# Recognizing a polar helical surface: a minibinder for prefoldin subunit beta

A long, exposed helix offers a binding partner little to hold. The beta subunit of archaeal prefoldin, the target here, carries helices rich in glutamine, asparagine and charged residues, with aliphatic side chains scattered among them. Polar groups are already well served by water, so a binder must compensate for each one it covers.

Target sequence: MNETQDKINQIQVIQQSMQNISVQRQQFQIQETEIESALAELDKTDSSYKIIGNIMVKADKNVLKNDLKEKHEMLKIRISSLEKQEEKLRANAESLQQEVLKELEKNGNKQNKTSGKHQ

Starting binder sequence: SPREAEDRAADEQARKLERDLPPELREEFRRLSPQQRRMLAFLASLIASQPDMPPEQAISLADGVAPLAGGDERVRELARRVARFVLRRRR

Backbone model:
């Protein structure tokens, strides 16, 4: 009972962590979509510009494009890392769930047998 | 019996964490209930088993432990300190 309750609590902690990972992954996926849109806009124009105060400054399109590609690759790595963490936590939760089911089955079998053991 | 083997494994995990902790954390760990000690040992084992876990995720797990152990703020702080200790030992 006390050990089974510990495992149930552990499953809840893991599930809360998986929810937090899902939120963080969604935030990175939004950033990834924004970078994809920026790259598509760069492909539509002959030049890139940046406005600072009253001065329009021509930016090197290829440098900006390379910077965005590097950020995009970093986000892919971070998203993949979060997916791997989520999978490991899911496996731990499933293992704990199987342990809880086995313990509940043993307790049911012991209730049927305990009346015959006392002398 | 299978019950005695399972009880010894859970107790052994908590005793292992107690030995590994620095003296300051060890004293606070000893004041916890047996259930709270087993929960922190689980936290430490989970963090140690995933060497690529970001520190932010380890702290998130530690924060999830305190409400289940009665919501005590001292348990929350101890869980965070244990998580940081385990993170440092991975390096």
């Amino acid at each position: 009972m006390n050990e089974t309750q510990d495992k149930i609590n552990q499953i809840q902690v893991i599930q809360q962590s998986m929810q937090n990972i899902s939120v963080q992954r969604q935030q990175f996926q939004i950033q990834e979509t924004e970078i994809e849109s920026a790259l598509a806009e760069l492909d539509k124009t002959d030049s890139s510009y940046k406005i600072i105060g009253n001065i329009m400054v021509k930016a090197d399109k290829n440098v900006l494009k390379n910077d965005l590609k590097e950020k995009h690759e970093m986000l892919k790595i971070r998203i993949s890392s979060l997916e791997k963490q989520e999978e490991k936590l899911r496996a731990n939760a499933e293992s704990l769930q199987q342990e809880v089911l086995k313990e509940l089955e043993k307790n049911g079998n012991k209730q049927n047998k305990t009346s015959g053991k006392h002398q | 019996s299978p019950r005695e083997a399972e009880d010894r494994a859970a107790d052994e995990q908590a005793r292992k964490l107690e030995r590994d902790l620095p003296p300051e954390l060890r004293e606070e760990f000893r004041r916890l209930s047996p259930q709270q000690r087993r929960m922190l040992a689980f936290l430490a084992s989970l963090i140690a088993s995933q060497p690529d876990m970001p520190p932010e995720q380890a702290i998130s797990l530690a924060d999830g432990v305190a409400p289940l152990a009665g919501g005590d703020e001292r348990v929350r702080e101890l869980a965070r300190r244990v998580a940081r200790f385990v993170l440092r030992r991975r390096r």

The starting minibinder, 91 residues long, had no reliably predicted binding mode. Each mutant was made from the best design up to that point, called the template, and compared with it. All structures and binding changes came from a computer model's assessment of predicted interfaces, and none was measured.

## 1. Glu6Leu and Phe42Arg

For the binder carrying Glu6Leu and Phe42Arg, the predicted association was disfavored relative to the template. The edits removed a negative charge from helix 1 and exchanged an aromatic ring for a cation in helix 4. Neither design could be placed confidently on the target, so contacts offered no explanation.

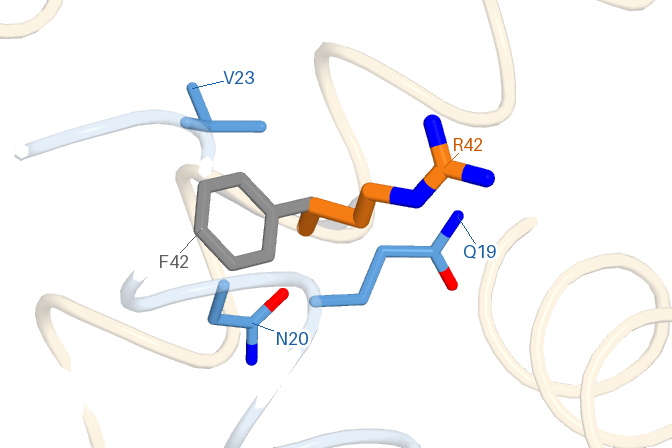
Phe42Arg near target Gln19, Asn20 and Val23, with the old binder laid onto the new pose; the old side chain is gray, the new one orange and target residues blue. In every panel, a dashed line is a polar contact in that particular model; some don't hold up in repeat predictions, and the text doesn't count them.

## 2. Arg38Glu

Applied to the template, Arg38Glu was predicted to disfavor binding. This charge reversal in helix 4 left the binding mode as uncertain as before. The position apparently preferred arginine to an acid, but no partner residue could be identified.

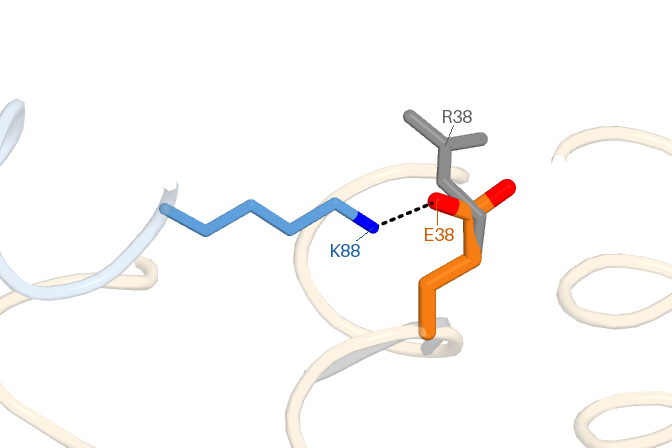
Arg38Glu and target Lys88, with the old binder laid onto the new pose.

## 3. Gln50Asp and Ser60Val

What Gln50Asp and Ser60Val produced was tighter predicted binding. A defined complex now emerged. Asp50, in a binder loop, formed a salt bridge with target Lys88 and a hydrogen bond with target Gln85, while Val60 in helix 5 rested against target Asn20. A charge pair and a small nonpolar contact plausibly helped fix the orientation, although their contributions could not be separated. This mutant became the template.

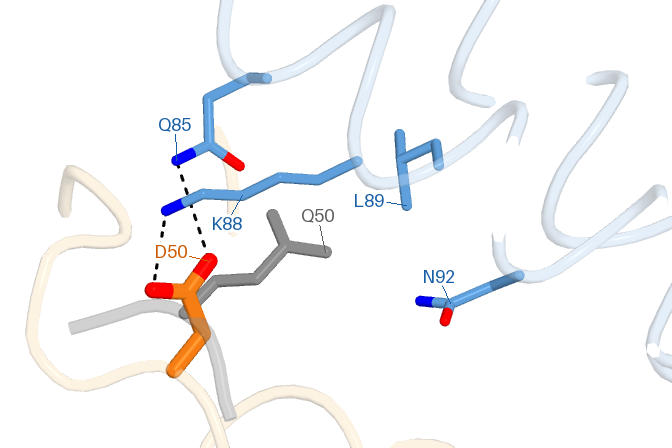
Gln50Asp with target Gln85, Lys88, Leu89 and Asn92.

## 4. Leu46Ile and Pro54Leu

With Leu46Ile and Pro54Leu, the modelled association was on par with the template. Either isomer at position 46, in helix 4, only grazed target Asn92. The loop residue Pro54 had lain against target Gln85, whereas Leu54 just reached target Ser81. Elsewhere, binder Glu56 gained a salt bridge to target Arg78, and binder Gln57 hydrogen-bonded to target Ser81. Gains and losses may have cancelled, and the template was retained.

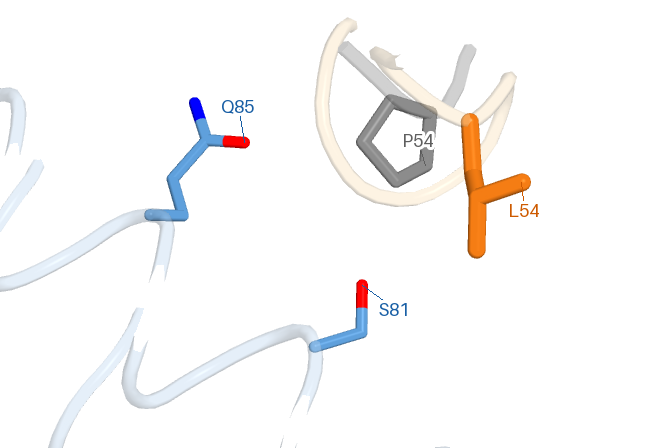
Pro54Leu with target Ser81 and Gln85.

## 5. Glu6Arg and Phe42Arg

Together, Glu6Arg and Phe42Arg strongly disfavored binding in the model. The complex lost its defined arrangement. Glu6 had only brushed target Glu3, but Phe42 had packed against target Gln10 and Ile14. Replacing that ring with a strongly hydrated cation was the likelier cause, though neither edit was tested alone.

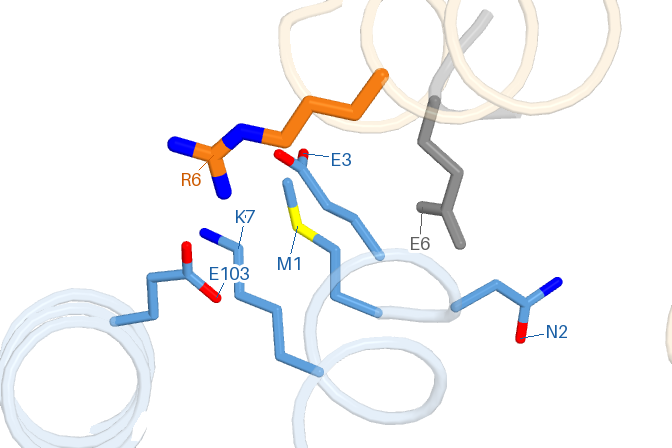
Glu6Arg laid onto the earlier design's pose, with target Met1, Asn2, Glu3, Lys7 and Glu103.

## 6. Arg38Phe and Leu61Phe

Arg38Phe and Leu61Phe gave much weaker predicted binding. In the template, Arg38 had formed a salt bridge with target Asp6, and Leu61 in helix 5 had lain against target Ser17. The mutant had no dependable pose. Phenylalanine could not replace the charge at 38 and may have been too bulky at 61; either defect might have sufficed.

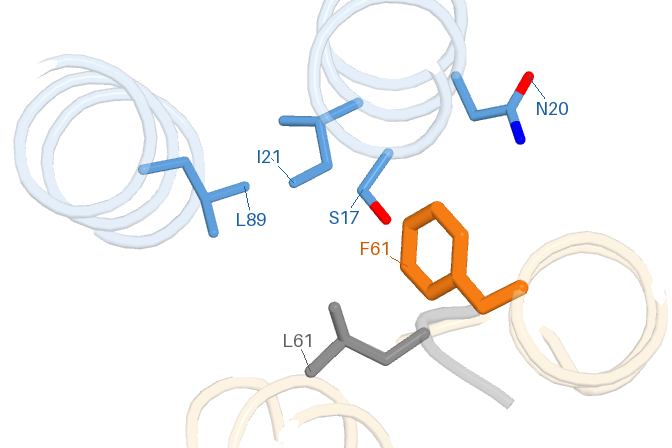
Leu61Phe with target Ser17, Asn20, Ile21 and Leu89.

## 7. Gln35Leu and Arg38Met

For the binder carrying Gln35Leu and Arg38Met, the computed association was strongly disfavored. No reliable binding mode survived these helix 4 edits. Gln35 had made only glancing contact with target Asn9, whereas Arg38 had paired with target Asp6. Methionine keeps a long, flexible chain but lacks the charge. Along with mutants 2 and 6, this suggested that the cation mattered at position 38.

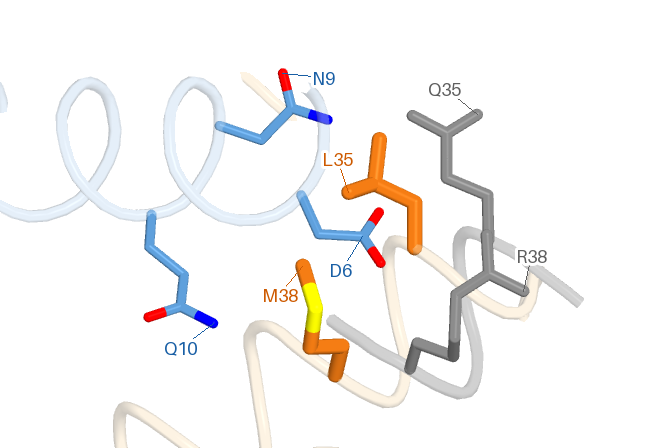
Arg38Met and Gln35Leu with target Asp6, Asn9 and Gln10.

## 8. Met39Thr

Applied to the template, Met39Thr was predicted to be binding-neutral. Met39 had stretched from helix 4 across target Asn9, Gln10 and Val13; the shorter threonine scarcely reached Val13. Meanwhile, binder Gln57 and the Leu61 backbone gained hydrogen bonds to target Ser81 and Ser17, respectively, and binder Pro67 settled against target Gln16. These adjustments may have offset the lost packing. The edit was not kept.

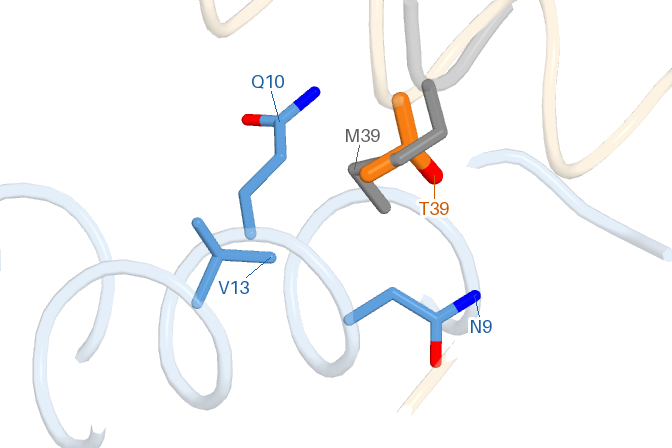
Met39Thr with target Asn9, Gln10 and Val13.

## 9. Arg3Tyr

Arg3Tyr produced tighter binding in the prediction. Neither residue at this helix 1 position made persistent contact with the target, although binder Ala10 now packed against target Asp6. An indirect effect on the binder's N-terminal region was possible, but the contacts did not establish a cause. Tyr3 was carried forward.

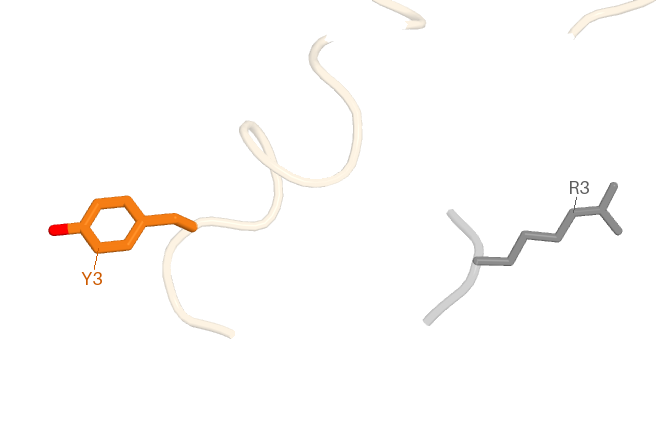
Arg3Tyr, with the old binder laid onto the new pose and no target residue close enough to be drawn.

## 10. Leu61Val

With Leu61Val, the predicted association was strongly favored over the template. Leu61 had reached to target Leu89. Valine instead fitted against target Ser17 and Ile21, preserving the hydrogen bond from the binder backbone to Ser17. Binder Leu43, Leu46 and Met53 also gained packing against target Val13, Ile14 and Gln85, respectively. The shorter side chain probably let the helices sit closer, improving the fit well beyond the edited position. This mutant became the template.

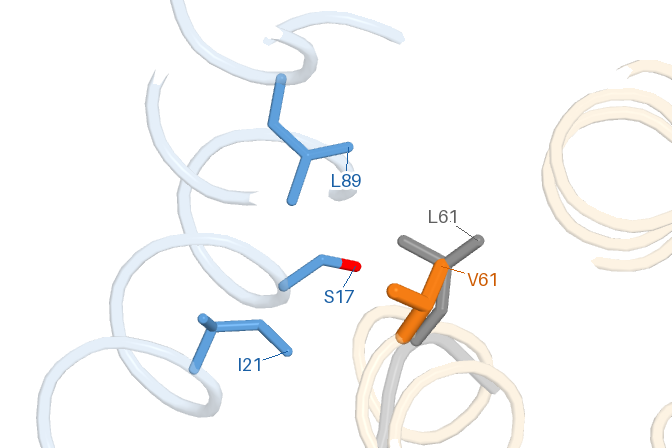
Leu61Val with target Ser17, Ile21 and Leu89.

## 11. Val61Arg and Pro67Ala

The pair Val61Arg and Pro67Ala was computed to disfavor binding strongly. Val61 had nestled against target Ser17 and Ile21, and Pro67, further along helix 5, against target Gln12 and Gln16. The mutant could no longer be placed with confidence. A long cation seemed ill suited to a site that favored valine over leucine, though losing the proline ring may also have contributed.

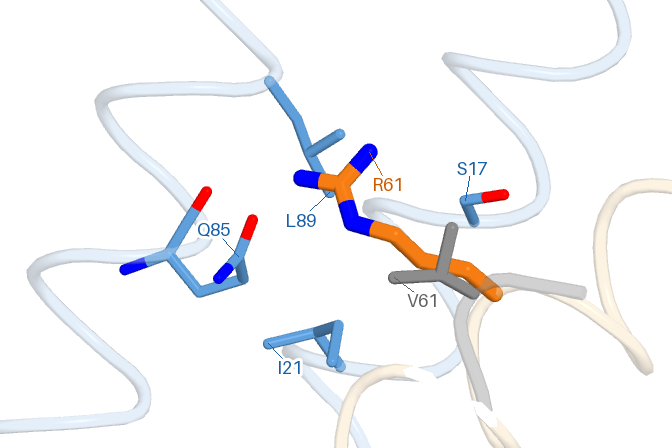
Val61Arg laid onto the earlier design's pose, with target Ser17, Ile21, Gln85 and Leu89.

## 12. Glu73Pro

Glu73Pro left predicted binding essentially unaltered. This helix 6 position had no lasting contact with the target before or after the edit. Proline can disturb a helix, but any such effect apparently did not reach the interface. The template stayed as it was.

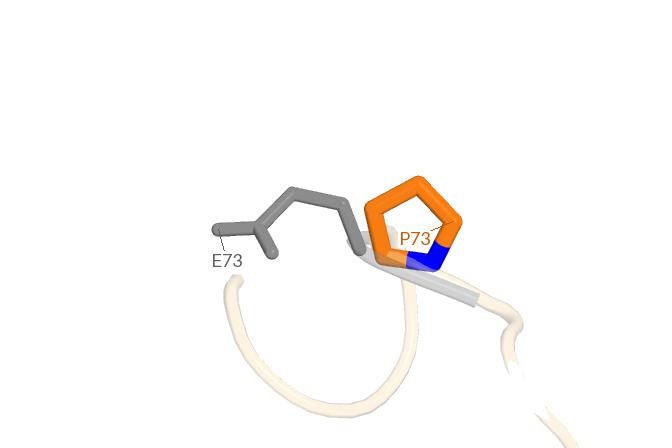
Glu73Pro, with no target residue close enough to be drawn.

## 13. Ser1Arg and Gly64Arg

For the binder carrying Ser1Arg and Gly64Arg, the modelled association was heavily disfavored. The pose became uncertain. Ser1 had made no regular target contact, whereas Gly64 in helix 5 had skimmed target Val13, Gln16, Ser17 and Asn20. Light contact at a glycine can mark a place with no room for a side chain, so crowding by Arg64 was the more plausible explanation.

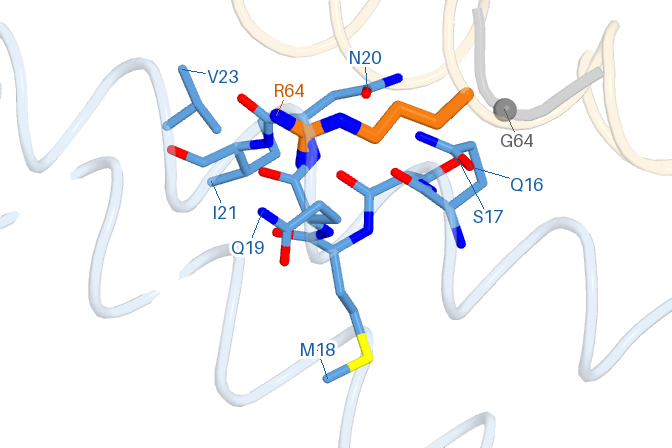
Gly64Arg laid onto the earlier design's pose, with target residues Gln16 through Ile21 and Val23.

## 14. Arg8Lys and Phe42Asn

Applied to the template, Arg8Lys and Phe42Asn were predicted to disfavor binding severely. Arg8, in a binder loop, had packed against target Asn2 and formed a salt bridge with target Asp6. Phe42 had covered target Gln10, Val13 and Ile14. No convincing pose remained. Lysine conserved the charge while asparagine gave up the broad nonpolar face, which cast more suspicion on position 42.

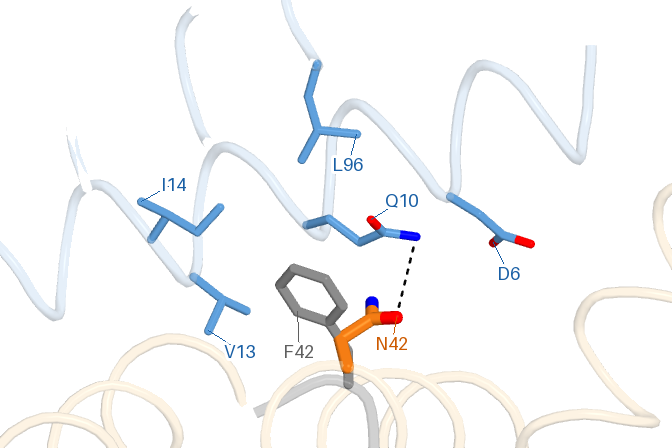
Phe42Asn with target Asp6, Gln10, Val13, Ile14 and Leu96.

## 15. Val60His and Pro67Thr

What Val60His and Pro67Thr produced was far weaker predicted binding. Val60 had packed against target Asn20 and Ile21, its backbone hydrogen-bonded to Asn20, and Pro67 had rested on target Gln12 and Gln16. Both edits put polar groups at compact nonpolar contacts, and the binding mode was no longer resolved. Either could have been responsible.

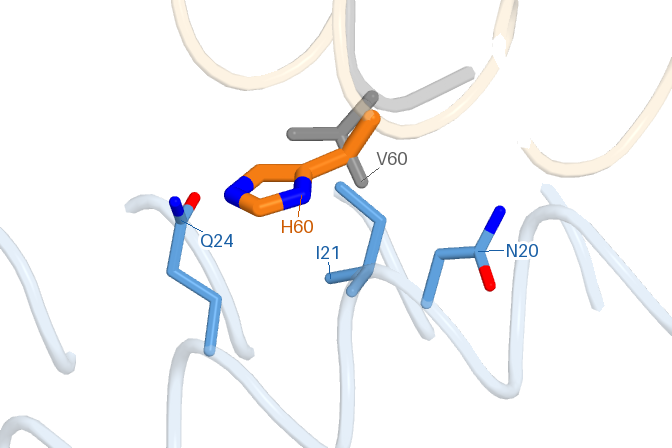
Val60His laid onto the earlier design's pose, with target Asn20, Ile21 and Gln24.

## 16. Glu4Leu and Leu68Val

With Glu4Leu and Leu68Val, the computed association was favored over the template. Position 4, in helix 1, lost its faint contact with target Asn2. In helix 5, Leu68 had packed against target Val13, and Val68 engaged target Gln12 as well. Binder Met39, Leu43 and Leu46 lost packing against target Gln10, Val13 and Ile14, respectively. A closer fit of helix 5 may have outweighed these losses, but neither edit could be credited alone. Both were carried forward.

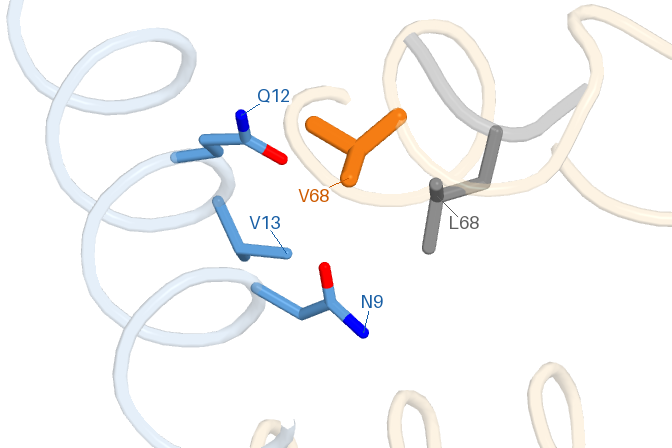
Leu68Val with target Asn9, Gln12 and Val13.

## 17. Val60Ser and Val61Leu

Val60Ser and Val61Leu, which restored the starting residues, strongly disfavored binding in the model. Ser60 hydrogen-bonded to target Ser17 and Asn20, and Leu61 touched Ser17, but both positions lost their packing against target Ile21. Contacts shifted elsewhere too: binder Met39, Leu43 and Pro54 gained packing, while Ala10, Phe42 and Met53 lost some. Serine's hydrogen bonds apparently could not replace the nonpolar fit, and mutant 10 had already shown leucine to be the poorer residue at 61.

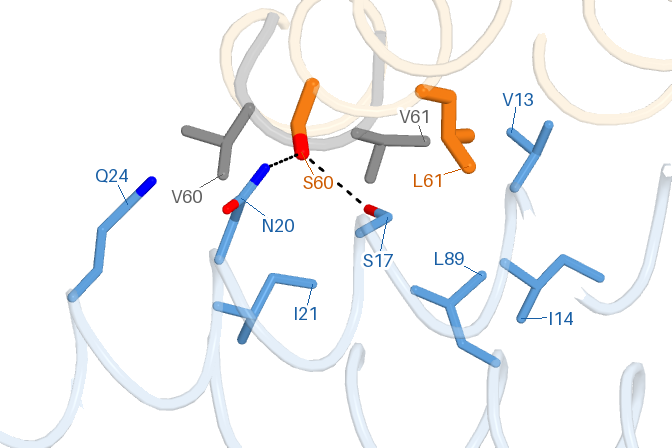
Val61Leu and Val60Ser with target Val13, Ile14, Ser17, Asn20, Ile21, Gln24 and Leu89.

## 18. Phe42His and Asp50Glu

Phe42His and Asp50Glu yielded much weaker predicted binding. The model no longer settled on a pose. Histidine offered a smaller, more polar ring where Phe42 had covered target Gln10, Val13 and Ile14. Glutamate kept the charge that had paired Asp50 with target Lys88, but changed its reach. Earlier results pointed toward position 42, without excluding a cost at 50.

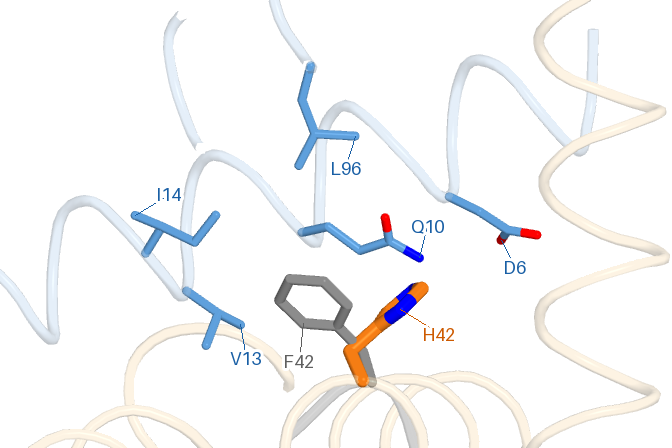
Phe42His laid onto the earlier design's pose, with target Asp6, Gln10, Val13, Ile14 and Leu96.

## The resulting design

The best design overall was mutant 16, which combined Arg3Tyr, Glu4Leu, Gln50Asp, Ser60Val, Leu61Val and Leu68Val. It was predicted to bind far better than the starting design, through a confidently modelled interface.

Final binder sequence: SPYLAEDRAADEQARKLERDLPPELREEFRRLSPQQRRMLAFLASLIASDPDMPPEQAIVVADGVAPVAGGDERVRELARRVARFVLRRRR

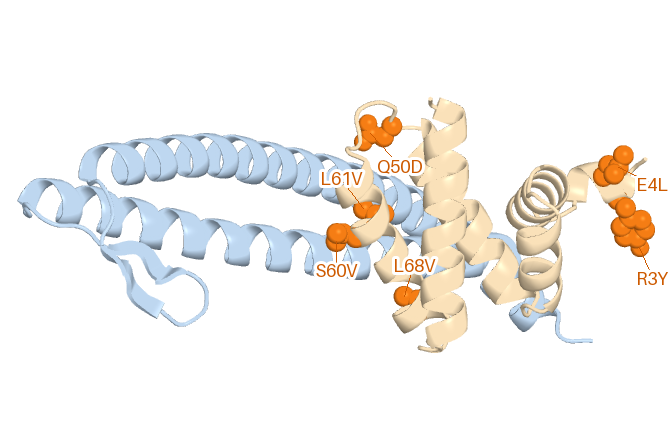
The final complex, with the target pale blue, the binder pale orange and side chains that differ from the start shown as orange spheres.

## What this target asks of a binder

The predictions favored compact side chains along binder helix 5. Val60 and Val61 covered target Ile21 and its polar neighbors, with backbone hydrogen bonds to target Asn20 and Ser17. Gly64 apparently allowed a close approach, and Pro67 and Val68 met target Gln16, Gln12 and Val13. The clearest single lesson was the advantage of valine over leucine at 61.

Beside this strip, the favored designs kept a large nonpolar ring, Phe42, over target Gln10, Val13 and Ile14. Binder Gln57 hydrogen-bonded to target Ser81 and, with Met53, packed against target Gln85. Complementary charges flanked the interface: binder Arg8 and Arg38 at target Asp6, and binder Asp50 at target Lys88.

The predictions argued against polar replacements at binder positions 42 and 60, bulk at 61 and 64, loss of proline at 67 and loss of the cation at 38, although most of this evidence came from paired edits. Positions 39, 46, 54 and 73 tolerated the changes tried. Overall, the model favored a close, low-profile nonpolar fit against the target helix, with matching charges at its edges.